Nanobody designs against a gammaproteobacterial sensor histidine kinase

An arginine stood out on one strand of the target site, a positive charge among several aspartates and small uncharged residues. The target was a sensor histidine kinase from Gammaproteobacteria, possibly a single domain of it, and the binder was a nanobody. All structures and binding effects here were computed, and would need experiments to confirm them.

Target sequence: EEMRPVDLIAIIETIADDARDVGGTVGVDAPRSIVVHGRHLALKRALTNVVQNAVKYGGVADIRIRAEHGRARVCIADDGPGIPEDK

Starting nanobody: QVQLQESGGGLVQPGGSLRLSCAASGDDVDRSRMGWYRQSPGKQRELVATIFSYDNTNHVYSVKGRFTISRENAKNAWYLQMNSLKPEDTGVYYCHAREFLGPGSWGQGTQVTVSS

Folding the sequences together gives this model.
Amino acid sequence: EEMRPVDLIAIIETIADDARDVGGTVGVDAPRSIVVHGRHLALKRALTNVVQNAVKYGGVADIRIRAEHGRARVCIADDGPGIPEDK
Amino acid sequence: QVQLQESGGGLVQPGGSLRLSCAASGDDVDRSRMGWYRQSPGKQRELVATIFSYDNTNHVYSVKGRFTISRENAKNAWYLQMNSLKPEDTGVYYCHAREFLGPGSWGQGTQVTVSS
Repeated sequence: EEMRPVDLIAIIETIADDARDVGGTVGVDAPRSIVVHGRHLALKRALTNVVQNAVKYGGVADIRIRAEHGRARVCIADDGPGIPEDK
Repeated sequence: QVQLQESGGGLVQPGGSLRLSCAASGDDVDRSRMGWYRQSPGKQRELVATIFSYDNTNHVYSVKGRFTISRENAKNAWYLQMNSLKPEDTGVYYCHAREFLGPGSWGQGTQVTVSS
């Protein structure tokens, strides 16, 4: 898969919706758009795994995204013990 | 730190209703994700309902369709309305609060017993 501009927020919203469709509890607090350069499918797969593990093992997925210093910071928290994951 | 106190548990007949309350005090209560968990004897504690700190109080997430979480901002209180109760709902119900990047806090629990 070629690297190209990808809308990170659109990917996260899709992942959150998919998780909610199967009963997951997911919240998203994010700006309306952040574009990053990357491989769309690979990025979606990696973030899906993190979100689904948070729901399965930590009860919820609390997703917050911020743009800072020319990069995107993605933090996914749950109700278990843990340190937020960065991108 | 957030301190939590549950109340409202008790004995109720199948099909009945019960409302649990969680009173919160301490710093940064308004920035915490709040939830209710329950634990039956010999089982793992399980999520019942959650409300995220950035959600409107009219937008709640409940994994049990008969249960509704609500928030009363003016009193720093959260409620779990439990309807159509069944014997399998018997257990200890815990209030939970967690700042996004901080530690979580648990209440001491309130017993709910659904029995004929």

Numbering ran sequentially along each chain, without an antibody scheme. Substitutions were made in the nanobody, and each design was compared with the working design, the best found up to that point.

R31D with S53A was expected to enhance affinity. In CDR1, R31 had made no steady contact, whereas D31 formed a salt bridge with target R64. In CDR2, A53 gave up the serine's hydrogen bond to that arginine. The new charge pairing plausibly helped, though neither substitution was tested alone. Both entered the working design.

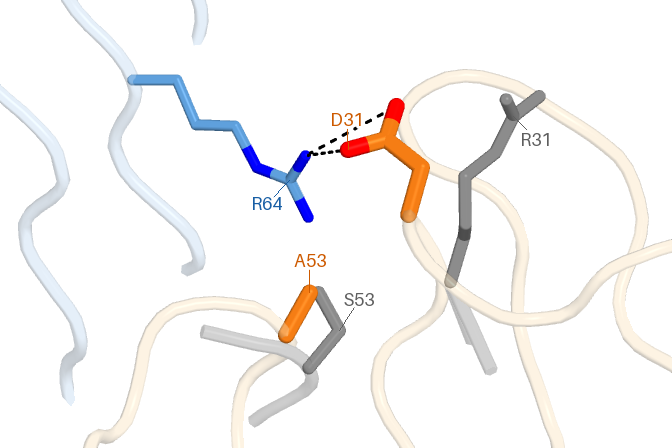
R31D and S53A beside target R64, with old side chains gray, new ones orange and target residues blue. Each close-up shows one of several predicted models, with close polar atoms joined by dashes; the text follows the consensus of the predictions, so the two can differ.

Combining R33H, F52Y and L101F was predicted to reduce affinity sharply, and no reliable pose emerged. Nanobody R33 had paired with target D79, F52 had lain across target T25, V26, G27, V60 and D62, and L101 had touched target C75. Histidine is shorter than arginine and mostly neutral, so a lost salt bridge was one possible cause.

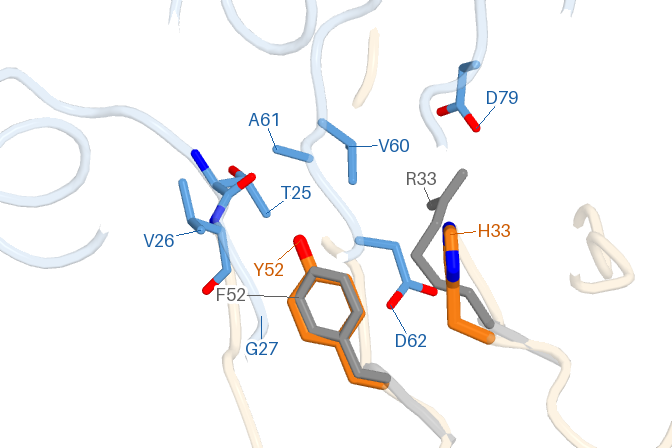
F52Y and R33H overlaid on the earlier pose, near target T25, G27, V60, D62 and D79.

A large drop in affinity was expected from F52D with Y54L, which left the placement uncertain. Both CDR2 rings were removed. Y54 had covered target G27, V28, D29, D62 and R64, hydrogen bonding to D62 and the G27 backbone. Leucine could not form those bonds, and the new aspartate may have been repelled by target D62.

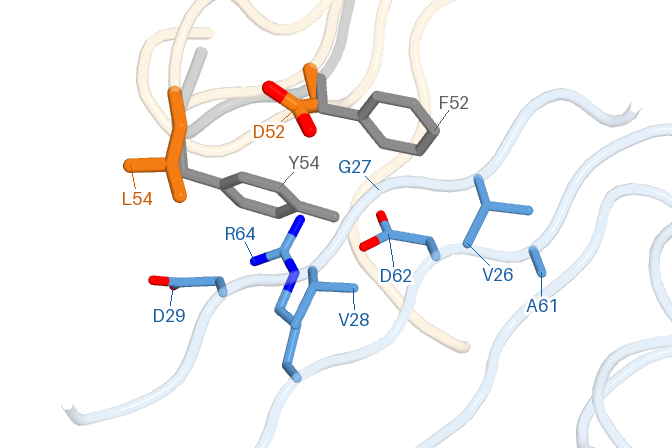
F52D and Y54L overlaid on the earlier pose, near target V26, G27, V28, D62 and R64.

D31N, S32L and L101G together were expected to reduce affinity, with no dependable pose. Asparagine removed the charge that had paired with target R64, and glycine removed the side chain resting on target C75. Nanobody S32 had made no steady contact. Any of these substitutions could have contributed.

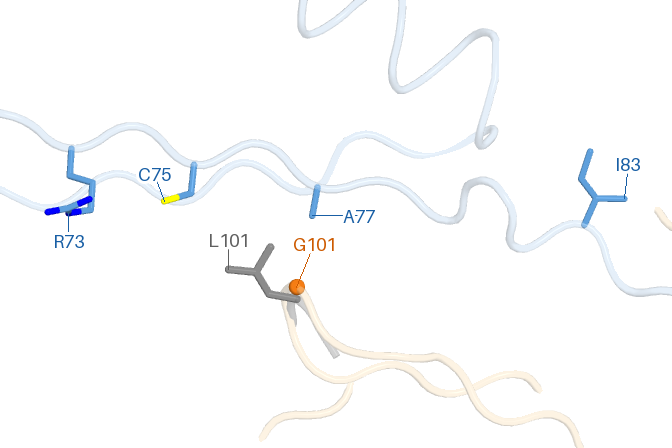
L101G near target R73, C75, A77 and I83.

Predicted affinity fell steeply with Y54L and F100L, and the binder could not be placed with confidence. In CDR3, F100 had spread over target D62, R64, C75 and A77. Leucine kept hydrophobic character at both positions but lacked a flat ring, which may have suited these strands better.

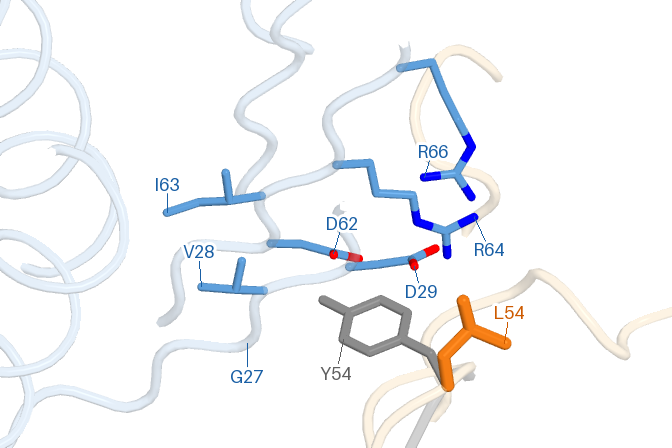
Y54L near target G27, V28, D29, D62 and R64.

The combination of Y54E, R98P and F100I was also expected to reduce affinity greatly and gave no trustworthy pose. Besides losing both rings, it removed nanobody R98, which had leaned on target D79 and hydrogen bonded to the backbone of target D78. Proline could not offer that bond and may have constrained CDR3.

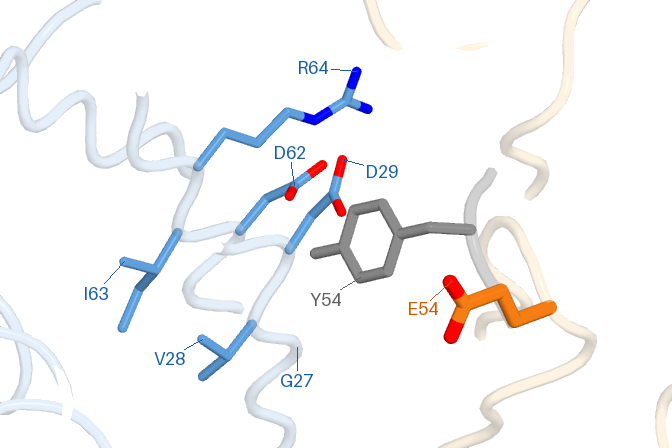
Y54E overlaid on the earlier pose, near target G27, V28, D29, D62 and R64.

Y54E alone was enough for a large predicted loss of affinity, again without a settled pose. It replaced the tyrosine's packing and hydrogen bonding with a negative charge between target D29 and D62. Repulsion from these aspartates may have outweighed any attraction to target R64.

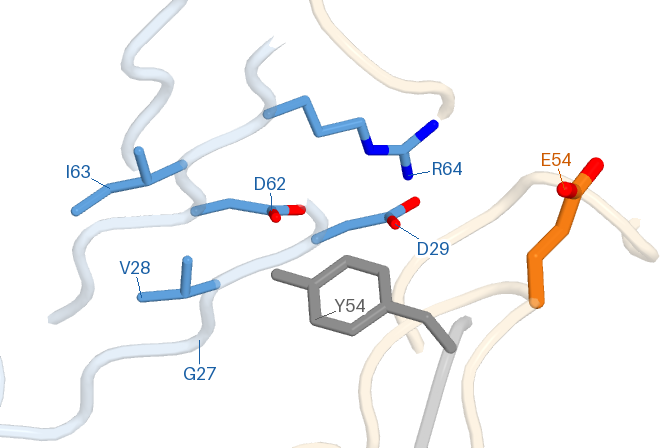
Y54E among target G27, V28, D29, D62 and R64.

F52H with R98N was expected to weaken binding severely, and its pose was unresolved. Histidine put a smaller, more polar ring where F52 had covered target V26, G27 and V60. Asparagine shortened and neutralized the side chain beside target D78 and D79. Their effects could not be separated.

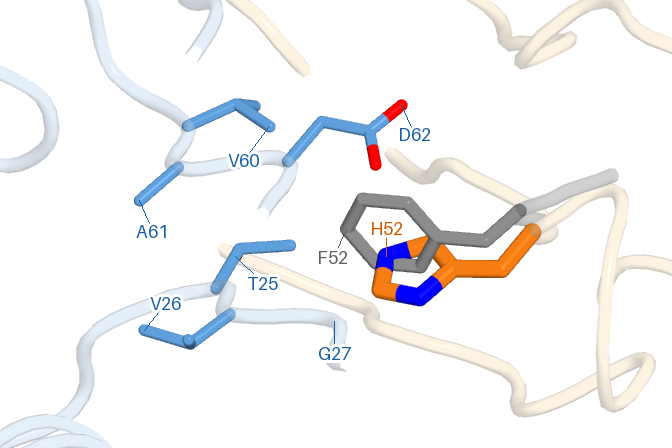
F52H overlaid on the earlier pose, near target T25, V26, G27, V60 and D62.

The single CDR3 substitution H96F was predicted to enhance affinity. H96 had only grazed target D79, and F96 made no steady contact. Nanobody L101 gained packing on target A77, while the D31 salt bridge to target R64 and the R33 contact with target V60 disappeared. These contacts did not explain the gain. F96 was carried forward.

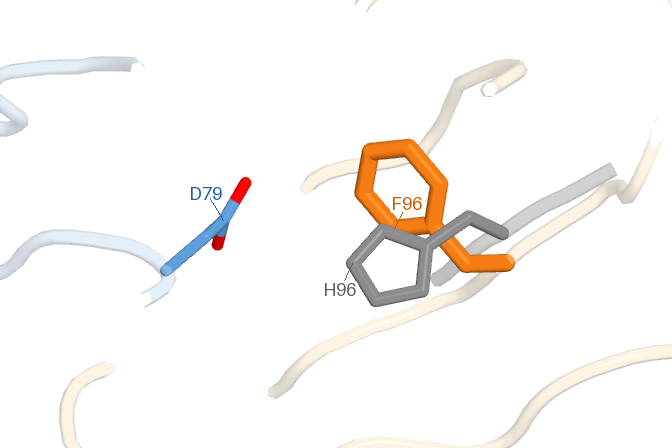
H96F beside target D79.

Affinity was expected to fall greatly with Y54N. The tyrosine had packed broadly and hydrogen bonded to target D62 and the G27 and V28 backbone, while asparagine merely brushed V28 and D29. Nanobody N58 gained contact with target T25 and R33 paired with target D62, but these apparently did not compensate in this design.

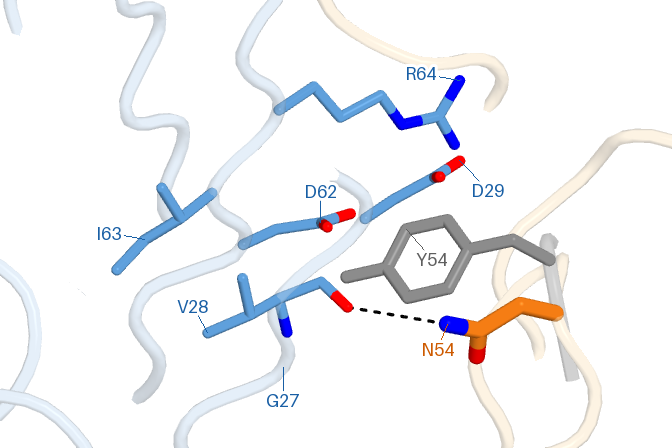
Y54N near target G27, V28, D29, D62 and R64.

F100D with P103N brought a large expected reduction in affinity. Nanobody D100 formed a salt bridge with target R64 but lost the ring's packing on target D62, C75 and A77, and the pose shifted. Position 103 made no steady contact before or after. An added charge pair seemed a poor trade for that coverage.

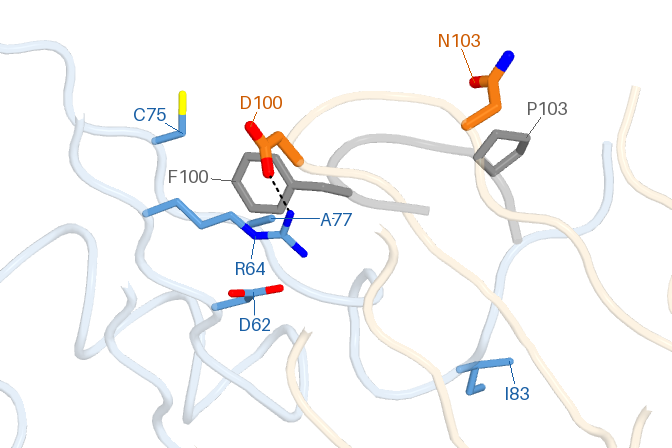
F100D and P103N with target D62, R64, C75, A77 and I83.

R33L and F100P were together predicted to reduce affinity heavily, leaving no credible pose. Leucine could not keep the salt bridge to target D79, and proline probably lacked the reach to cover target C75 and A77.

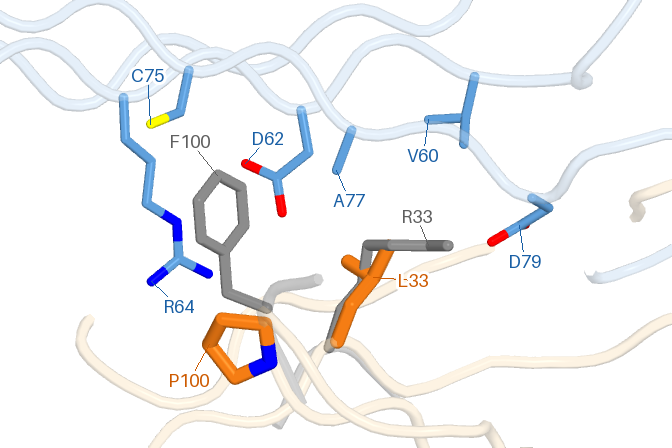
R33L and F100P overlaid on the earlier pose, near target D62, R64, C75, A77 and D79.

D55G, N56Q and E99K were jointly expected to enhance affinity. None of the original residues had made steady contact, but the longer Q56 in CDR2 hydrogen bonded to the backbone of target V28. Nanobody D31 regained its salt bridge to target R64 and added a backbone hydrogen bond, while Y37 lost its bond to target D79. G55 and K99 stayed clear of the target, though their more positive net charge may have suited the acidic site. All three joined the working design, with the credit unresolved.

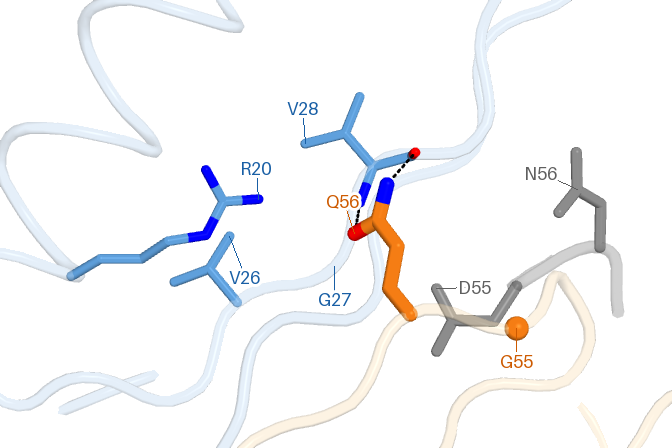
N56Q and D55G near target R20, V26, G27 and V28, with the old binder overlaid on the new pose.

A steep decline in affinity was predicted for Y54F with N58D. Nanobody F54 still packed on target G27, V28 and D29, but lost the tyrosine's hydrogen bonds and its contact with target D62 and R64. D58 touched target T25 just as N58 had, and nanobody R98 lost its salt bridge to target D79. The missing hydroxyl or the added negative charge could have been responsible.

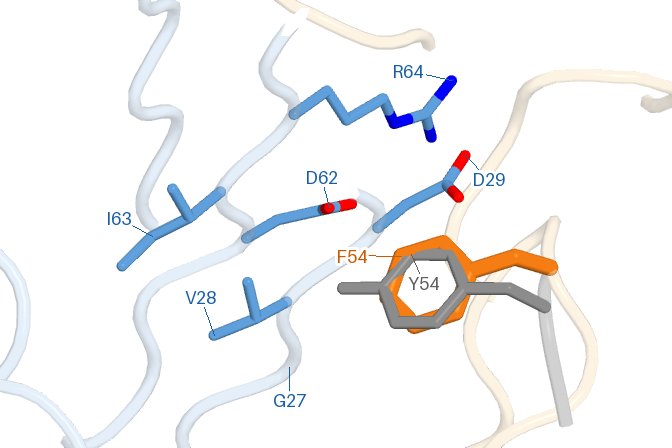
Y54F near target G27, V28, D29, D62 and R64.

F52W was expected to reduce affinity by a wide margin. Tryptophan kept contact with target V26, G27 and D62 but lost T25 and V60. The pose shifted and nanobody Y54 came off target D62, suggesting that the larger ring fitted poorly.

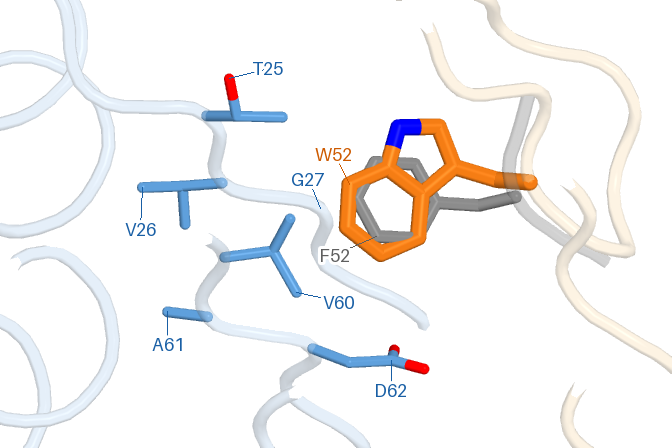
F52W over target T25, V26, G27, V60 and D62.

F52I likewise gave a large predicted reduction in affinity. Isoleucine reached only target G27 and D62, and nanobody Y54 lost its bond to the target V28 backbone. Hydrophobicity alone seemed insufficient: the phenyl ring apparently matched the flat surface over the glycine.

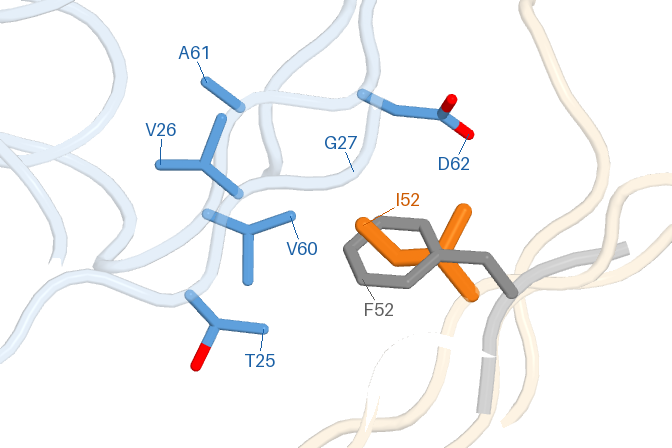
F52I over target T25, V26, G27, V60 and D62.

M34L with Y54N was expected to enhance affinity. Position 34 in CDR1 made no steady contact as either residue. N54 gave up most of the tyrosine's packing, but hydrogen bonded to the target V28 backbone and rested on target D29. Y54N alone had fared badly before G55, Q56 and K99 were present, so the reshaped CDR2 or L34 may have helped seat the asparagine. The contacts did not settle why it surpassed tyrosine. Both substitutions were kept.

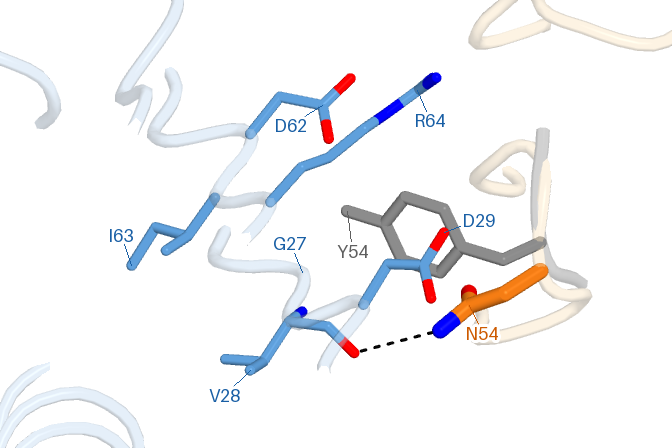
Y54N beside target G27, V28, D29, D62 and R64.

This was the best design overall, carrying R31D, M34L, S53A, Y54N, D55G, N56Q, H96F and E99K. Its interface was modelled with confidence, and its predicted affinity was far above that of the starting nanobody.

Final nanobody: QVQLQESGGGLVQPGGSLRLSCAASGDDVDDSRLGWYRQSPGKQRELVATIFANGQTNHVYSVKGRFTISRENAKNAWYLQMNSLKPEDTGVYYCFARKFLGPGSWGQGTQVTVSS

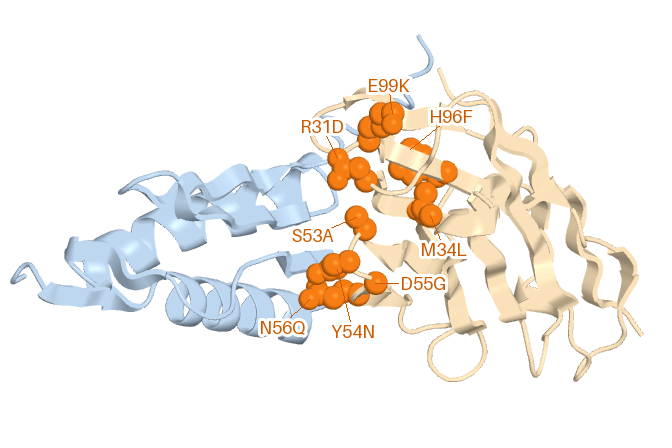
The final complex, with the target pale blue, the nanobody pale orange and side chains that differ from the start as orange spheres.

The predictions favored a binder with two phenylalanines against the target's strands: F52 over target T25 to G27, V60 and D62, and F100 over target D62, R64, C75 and A77, with nanobody L101 alongside. The evidence was firmest at position 52, where both tryptophan and isoleucine lowered predicted affinity on their own. F100 was only ever replaced in combination.

Around these rings, the favored design matched charges, with nanobody D31 facing target R64 and nanobody R33 and R98 facing target D79. Neutral hydrogen-bonding side chains lined the target strand, N54 and Q56 at the V28 backbone and N58 at T25. Binder position 54 accepted tyrosine or, in a suitable background, asparagine. The predictions argued against an acid at that position, against trading the phenylalanines for smaller or charged side chains, and against assuming that a substitution would behave the same once other positions had changed.